Antibody Fv variants against a Bacteroidota galactosyldiacylglycerol synthase

The target is a galactosyldiacylglycerol synthase from Bacteroidota, possibly just one domain of it. Structures and binding effects here are a model's predictions, presumably reasonable guesses, and none has been measured.

Target sequence: MVKIFDLESDQFIVDLTDEEFAALAEALEEDSIGDVDYYLHVTDVEFIEEQGTSVSLIAKLKAMLEGREDREIRFQRM

Starting design: VH: EVQLLESGGGLVQPGGSLRLSCAASGFTYRIYTMSWVRQAPGKGLEWVSAIRQRRGTTYYADSVKGRFTISRDNSKNTLYLQMNSLRAEDTAVYYCAKGHRHSGAFFFWGQGTLVTVSS VL: DIQMTQSPSSLSASVGDRVTITCRASQSVSIWLNWYQQKPGKAPKLLIYAGSYRASGVPSRFSGSGSGTDFTLTISSLQPEDFATYYCQQGRTPPWTFGQGTKVEIK

Modelled complex:
Amino acid sequence: MVKIFDLESDQFIVDLTDEEFAALAEALEEDSIGDVDYYLHVTDVEFIEEQGTSVSLIAKLKAMLEGREDREIRFQRM
Amino acid sequence: EVQLLESGGGLVQPGGSLRLSCAASGFTYRIYTMSWVRQAPGKGLEWVSAIRQRRGTTYYADSVKGRFTISRDNSKNTLYLQMNSLRAEDTAVYYCAKGHRHSGAFFFWGQGTLVTVSS
Amino acid sequence: DIQMTQSPSSLSASVGDRVTITCRASQSVSIWLNWYQQKPGKAPKLLIYAGSYRASGVPSRFSGSGSGTDFTLTISSLQPEDFATYYCQQGRTPPWTFGQGTKVEIK
Repeated sequence: MVKIFDLESDQFIVDLTDEEFAALAEALEEDSIGDVDYYLHVTDVEFIEEQGTSVSLIAKLKAMLEGREDREIRFQRM
Repeated sequence: EVQLLESGGGLVQPGGSLRLSCAASGFTYRIYTMSWVRQAPGKGLEWVSAIRQRRGTTYYADSVKGRFTISRDNSKNTLYLQMNSLRAEDTAVYYCAKGHRHSGAFFFWGQGTLVTVSS
Repeated sequence: DIQMTQSPSSLSASVGDRVTITCRASQSVSIWLNWYQQKPGKAPKLLIYAGSYRASGVPSRFSGSGSGTDFTLTISSLQPEDFATYYCQQGRTPPWTFGQGTKVEIK
């Protein structure tokens, strides 16, 4: 389980499974070991959706954006 | 605010070399792709080269492959284009541009620097 | 490489007119089509990205539509400041190729 928080406010947003998190990290071209904060843009969500990713992950990504064009997030492994 | 400032353009003879610089500010370097886009006088836009900020993967248009090298210095937040074996058809205004990972779009542009390749 | 063909090459229109510019890709680019405005002596400015997203600060009279191979930029009510050359550009696959441009002249 990986918890996702808003980087600025530290508000909890959503939990990702390890599989969901790995898919997100790959799509954002991030090193899953080295970085604890990410930049998510609406075009990243469009790209991930185009890859045929699970409906669950897409719904969570849209929830992370909350209608914004972009958001900075951080994660915490459990 | 994002700011991009190109420098290093000038007049050079065919076969010569030139290095362009693009000073970047107002964003973190690891969440975007940086590109060089050129425009010959009176002509359209041509993408030249790109580097992915995080992974460092480089891309080149066929017209410049093997002659141009894109690189960056993260400590100076600066993008470079080393241009070797210059030809008359390389004459253009060269723009530095910032994009995101997946849209291929160029969200921010510098003012451009002119490179003239002439005898 | 994906070739991008714009139509028309140039047009002349009056203030208040609805203007459309089309862009055709030689193969599908999904939604990954971007539009730029360029005025003489200036750098290009992004108007529309990923088919239909309007870039920050771009007036609502600019809109983009289409997917796959056929895309349209629409200016719903042409203004004097819209005199410029417009470029489409596919963002799906390197090389990120541009259309040849469409020059819009205000009558």

HC and LC mark the antibody's heavy and light chains, each numbered sequentially. Residues without a chain label belong to the target.

The starting design sits on an acidic surface. HC Arg30, Arg52, Arg54 and Arg101 form salt bridges across Glu29, Glu30, Asp35, Asp37 and Asp44. In CDR-H3, HC His100 rests on the strand residues Tyr39 and His41, while HC His102 and Ser103 meet the helix carrying Thr43, Asp44 and Phe47. LC Trp32 covers Thr43, Glu46 and Phe47 on that same helix.

1. What happens with HC Arg55→Pro in CDR-H2, plus HC Arg101→Tyr and HC Phe107→Lys in CDR-H3? Result: Predicted affinity falls sharply, and the model cannot place the variant reliably. In the starting design, HC Arg101 pairs with Glu30 and Asp44, HC Arg55 lies against Glu29, and HC Phe107 grazes His41 and Glu69. Removing arginines from beside acidic residues may be costly, and proline may distort the loop, but the mutations cannot be judged separately.

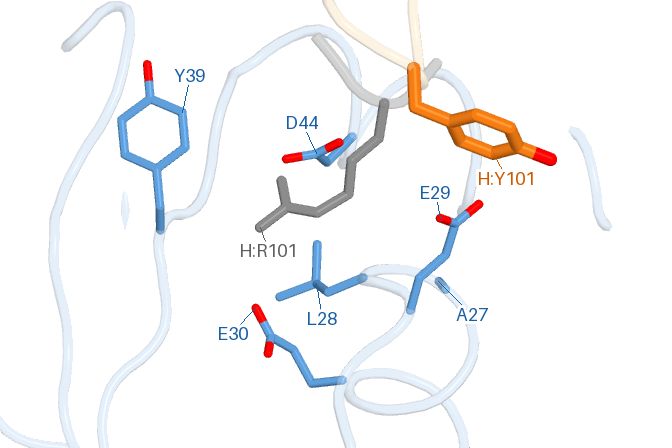
HC Arg101→Tyr laid onto the earlier design's pose near Leu28, Glu30, Tyr39 and Asp44, with the old side chain gray, the new one orange and target residues blue. Each close-up shows one of several predicted models, with close polar atoms joined by dashes; the description keeps to bonds found in a majority of the models.

2. How does HC His100→Arg fare alone in CDR-H3? Result: It is predicted to weaken binding greatly. The histidine packs against Tyr39 and His41, whereas arginine yields no dependable pose. Positive charge might seem to suit an acidic target, but this spot probably favors a compact ring over a long, flexible side chain.

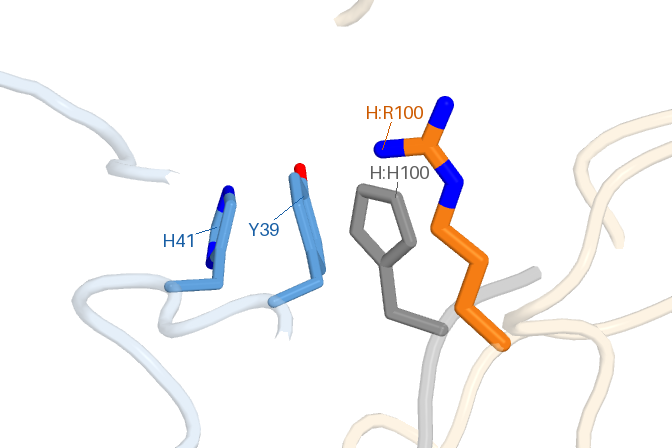
HC His100→Arg, shown with Tyr39 and His41.

3. What about combining HC Arg52→Phe in CDR-H2, HC Ser103→Val in CDR-H3 and LC Tyr49→Gln in the framework? Result: The variant is far inferior by the score, and its placement is uncertain. Phenylalanine cannot keep HC Arg52's salt bridge to Glu29, and valine puts a branched, nonpolar group where HC Ser103 meets Thr43. Glutamine removes the LC Tyr49 ring that lies on His41 and Thr43. Any of these could contribute.

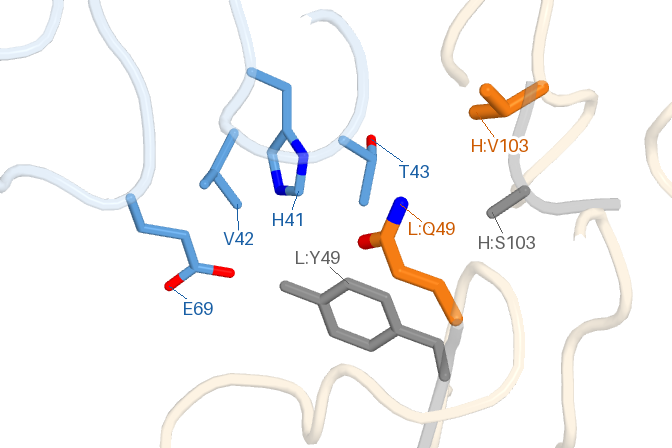
LC Tyr49→Gln and HC Ser103→Val, shown with His41, Val42, Thr43 and Glu69.

4. What follows from LC Ser30→Thr in CDR-L1, LC Tyr49→Trp and LC Tyr53→Phe in CDR-L2? Result: Together they are expected to reduce affinity severely, and no convincing complex emerges. The original side chains hydrogen-bond to Glu50, Glu69 and Glu46, respectively. Both tyrosine hydroxyls disappear, and tryptophan adds bulk beside His41 and Thr43, so chemically conservative swaps may still disrupt the fit.

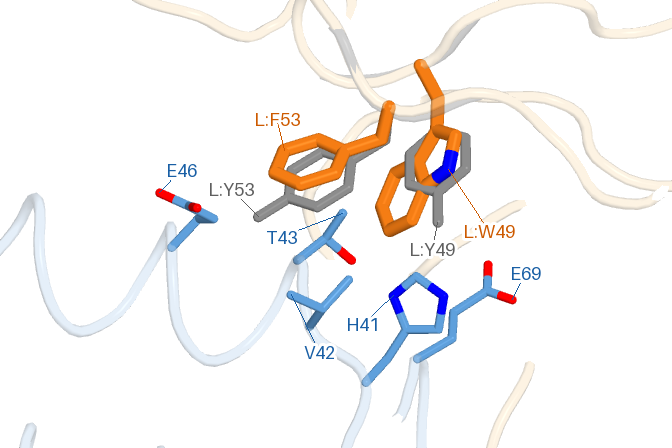
LC Tyr53→Phe and LC Tyr49→Trp laid onto the earlier design's pose near His41, Thr43, Glu46 and Glu69.

5. How do LC Ser30→Gln, LC Tyr49→Arg and LC Arg92→Ser in CDR-L3 perform together? Result: They are predicted to impair binding heavily, leaving the pose unresolved. LC Ser30 bonds to Glu50, which LC Arg92 only brushes. Every variant that replaces LC Tyr49 has fared badly, suggesting that its ring and hydroxyl matter, though each also carries other mutations.

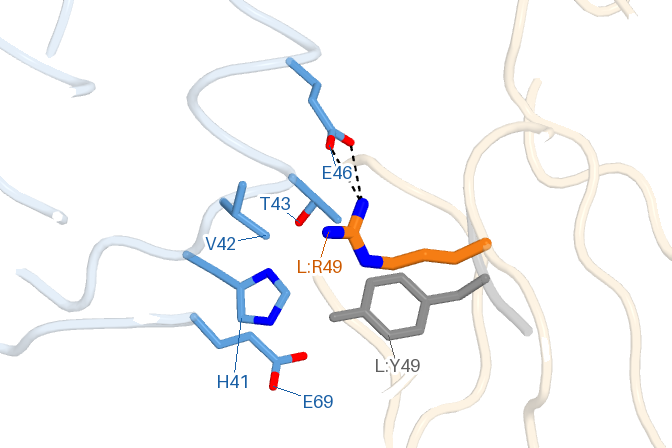
LC Tyr49→Arg, shown with His41, Thr43, Glu46 and Glu69.

6. What is the effect of HC Thr33→Glu in CDR-H1, HC Ala105→Ile in CDR-H3 and LC Trp32→Phe in CDR-L1? Result: Predicted affinity rises, and this variant becomes the current lead, with all three mutations carried forward. LC Phe32 gives up tryptophan's hydrogen bond to Glu50 but still packs against that residue and Phe47. HC Ile105 just reaches His41 and Thr43, while HC position 33 makes no lasting target contact before or after.

CDR-H3 also rearranges its contacts. HC His100 gains a hydrogen bond to Asp44, HC His102 settles against Leu28, and HC Arg101 trades its hold on Leu28 and the Tyr39 backbone for a salt bridge to Glu29. The loop may be better seated, but no single mutation can take the credit.

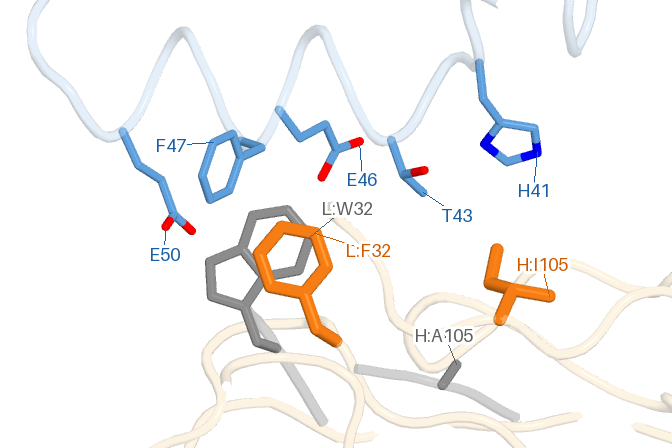
LC Trp32→Phe and HC Ala105→Ile, shown with His41, Thr43, Glu46, Phe47 and Glu50.

7. What does HC Tyr32→Phe do in CDR-H1? Result: It is predicted to strengthen binding and joins the current lead. The ring stays against Tyr39, while the hydrogen bond to Glu72 goes with the hydroxyl. Packing appears to be the useful part, perhaps because that bond does not repay the cost of taking polar groups out of water.

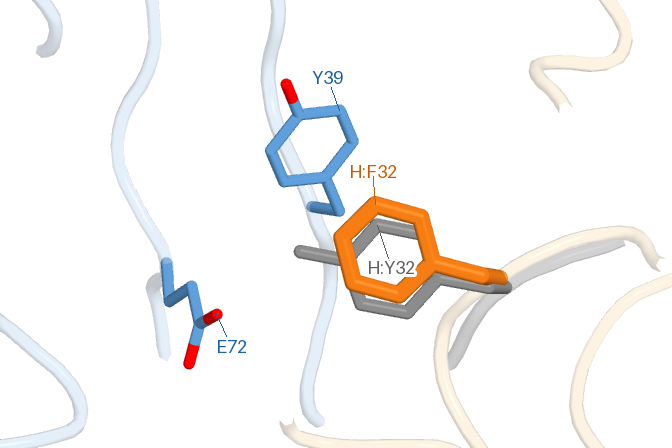
HC Tyr32→Phe, shown with Tyr39 and Glu72.

8. How does the neighboring mutation HC Ile31→Arg compare? Result: Predicted affinity falls steeply. Isoleucine packs against Asp37, Tyr39 and Glu72. Arginine adds salt bridges to Glu30 and Asp37 and a bond to the Asp37 backbone, but leaves Glu72. Elsewhere, HC Arg101 regains Leu28 and Glu30, while HC Thr28 loses its bond to Glu72 and HC Phe107 comes off Tyr39. The new charge pairs apparently cannot make up for the disturbed fit along the strands.

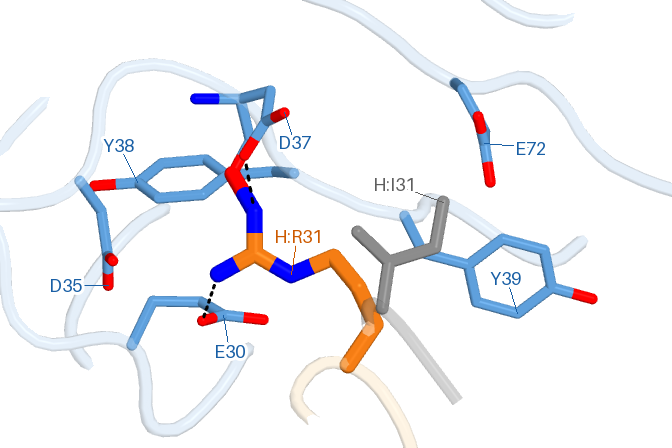
HC Ile31→Arg, shown with Glu30, Asp37, Tyr39 and Glu72.

9. What if HC Ile31→Thr, HC Phe32→Ser and HC His100→Arg come together? Result: The combination is expected to reduce affinity greatly, with no trustworthy pose. All three original residues lean on Tyr39, and the smaller, polar threonine and serine would cover it less well. However, HC His100→Arg was very damaging alone in the starting design and could account for the result.

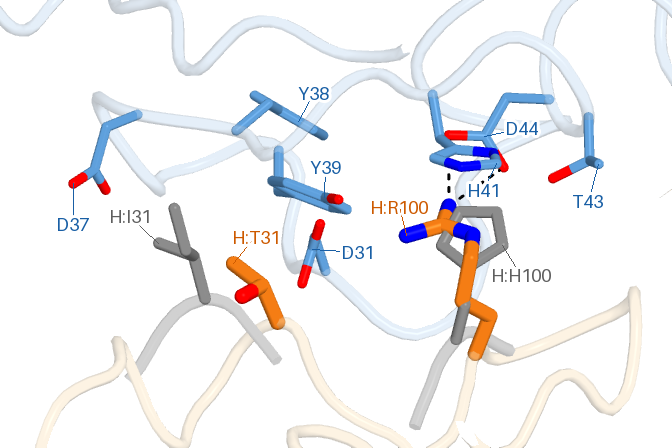
HC His100→Arg and HC Ile31→Thr, shown with Asp37, Tyr39, His41 and Asp44.

10. What comes of LC Phe32→Ser? Result: This variant is far inferior to the current lead by the score. Phenylalanine lies against Glu46 and Phe47 in the lead, whereas serine makes no stable contact. HC Ser103 and LC Tyr49 also lose interactions with Thr43, although HC His102 gains a bond to Asp44. A ring here probably helps seat both chains on the helix.

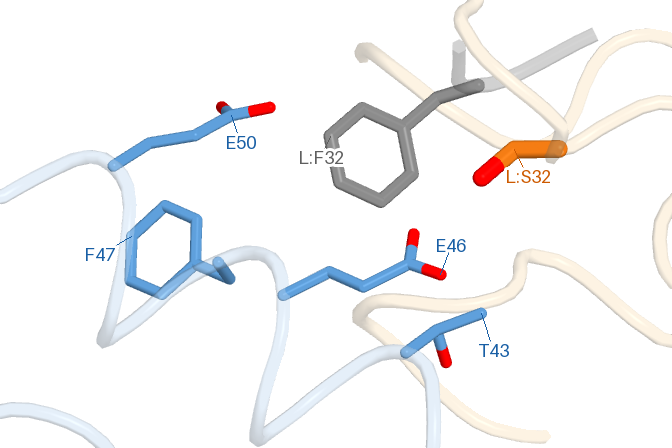
LC Phe32→Ser, shown with Thr43, Glu46, Phe47 and Glu50.

11. Does LC Ser30→Asp make a difference? Result: It is predicted to impair binding, so the current lead stands. Serine hydrogen-bonds to Glu50, while aspartate puts a negative charge beside it. Repulsion and the lost bond likely outweigh a new hydrogen bond between HC His102 and Asp44.

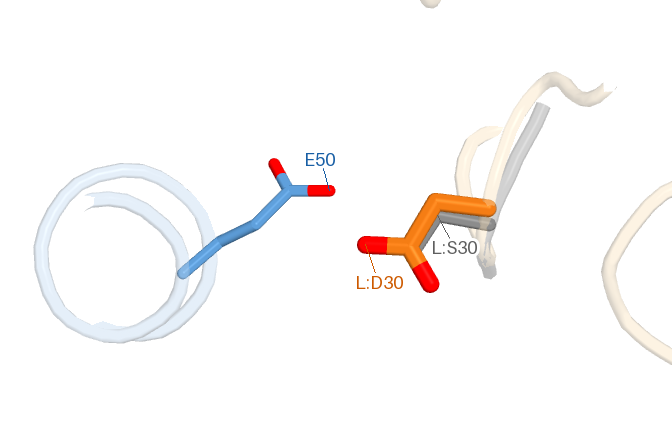
LC Ser30→Asp, shown with Glu50.

12. Where does HC Ile31→Leu leave the design? Result: The mutation is expected to enhance affinity and is kept in the current lead. Leucine retains the packing on Asp37, Tyr39 and Glu72 and also reaches Tyr38. Meanwhile, HC Arg52 switches from Glu29 to Glu30, HC Arg54 releases Glu30, and LC Tyr53 gains a bond to Glu46. Leucine branches farther from the backbone than isoleucine, which may fit this surface better without arginine's length and charge.

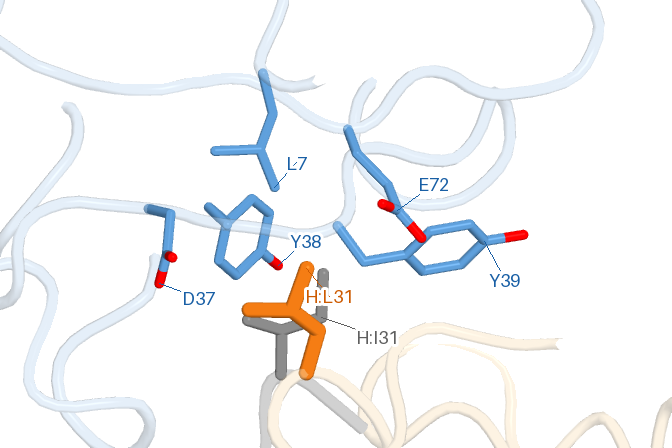
HC Ile31→Leu, shown with Asp37, Tyr38, Tyr39 and Glu72.

13. What does HC Phe107→Leu change in CDR-H3? Result: Predicted affinity falls. In the current lead, phenylalanine spans Tyr39 and His41, but leucine reaches only Tyr39. HC Arg54 recovers its salt bridge to Glu30, yet the broader aromatic surface seems to be worth more.

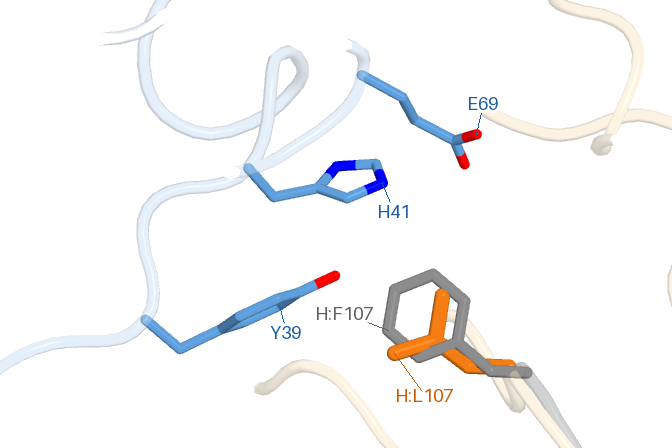
HC Phe107→Leu, shown with Tyr39, His41 and Glu69.

14. How do HC Thr28→Val in CDR-H1, HC Arg54→Tyr in CDR-H2 and HC His100→Tyr work together? Result: They are predicted to weaken binding. HC Val28 touches Glu72 but cannot hydrogen-bond to it as threonine does. HC Tyr54 hydrogen-bonds to Asp37, giving up salt bridges to Asp35 and Asp37. HC Tyr100 keeps the packing on Tyr39 and His41 and the bond to Asp44, and exchanges a bond to Thr43 for one to the Tyr39 backbone. The lost polar contacts are a plausible cause, though no mutation is isolated.

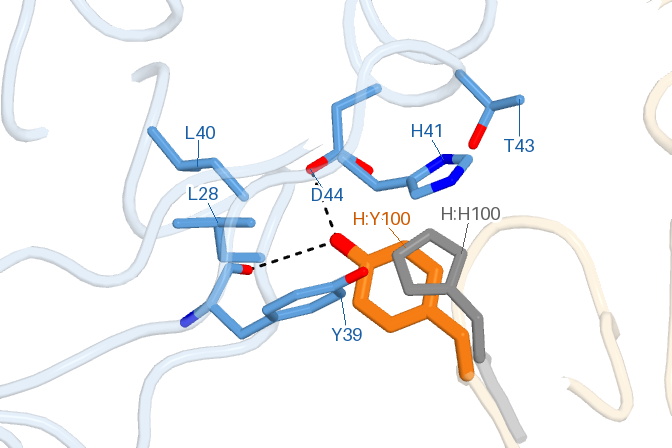
HC His100→Tyr, shown with Tyr39, His41, Thr43 and Asp44.

15. What happens with LC Tyr53→His in CDR-L2? Result: Predicted affinity is essentially unchanged, and the current lead stays. Tyrosine's hydrogen bond to Glu46 disappears, histidine finds no steady partner, and HC His100 loses its bond to Thr43. These bonds appear to contribute little.

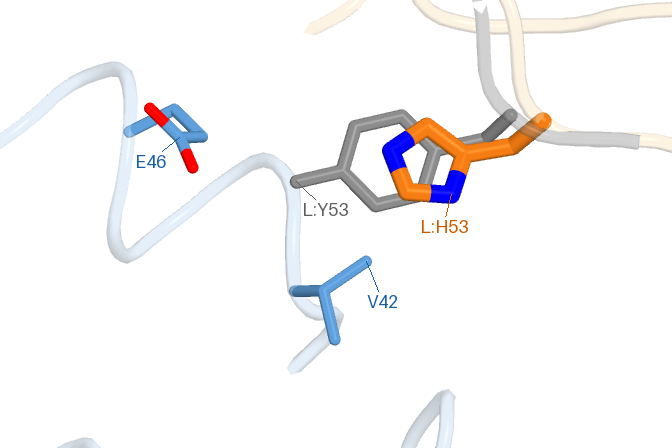
LC Tyr53→His, shown with Val42 and Glu46.

The best design overall is the variant from paragraph 12, carrying HC Ile31→Leu, HC Tyr32→Phe, HC Thr33→Glu, HC Ala105→Ile and LC Trp32→Phe. It is predicted to bind far better than the starting design, with a confidently modelled interface.

Final design: VH: EVQLLESGGGLVQPGGSLRLSCAASGFTYRLFEMSWVRQAPGKGLEWVSAIRQRRGTTYYADSVKGRFTISRDNSKNTLYLQMNSLRAEDTAVYYCAKGHRHSGIFFFWGQGTLVTVSS VL: DIQMTQSPSSLSASVGDRVTITCRASQSVSIFLNWYQQKPGKAPKLLIYAGSYRASGVPSRFSGSGSGTDFTLTISSLQPEDFATYYCQQGRTPPWTFGQGTKVEIK

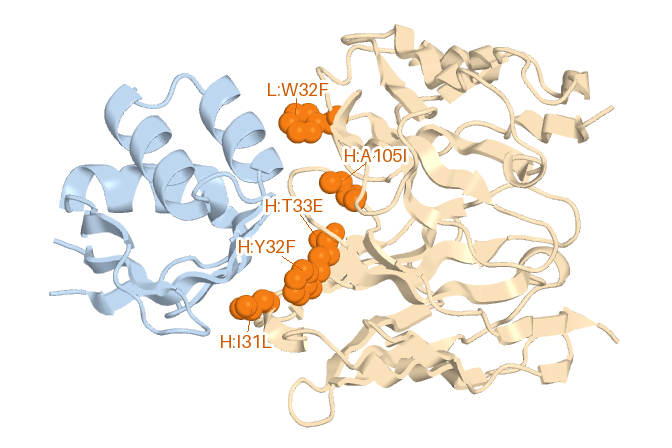
The whole final complex, with the target pale blue, the binder pale orange and the side chains that differ from the start as orange spheres.

What does this target want from a binder? The predictions favor close packing over Tyr39 and His41, with leucine at HC 31, phenylalanine at HC 32 and HC 107, and histidine at HC 100. On the helix, they favor an aromatic ring at LC 32 against Glu46 and Phe47, and a neutral hydrogen-bond donor at LC 30 beside Glu50.

The best design also keeps HC Arg30, Arg52, Arg54 and Arg55 facing Glu30, Asp35 and Asp37, along with LC Tyr49 over His41 and Thr43, though none is tested alone. LC 53 accepts either tyrosine or histidine. The predictions argue against arginine at HC 31 or HC 100, acid next to Glu50, and smaller nonaromatic replacements at LC 32 or HC 107. Even on this acidic target, extra salt bridges do not appear to compensate for lost packing.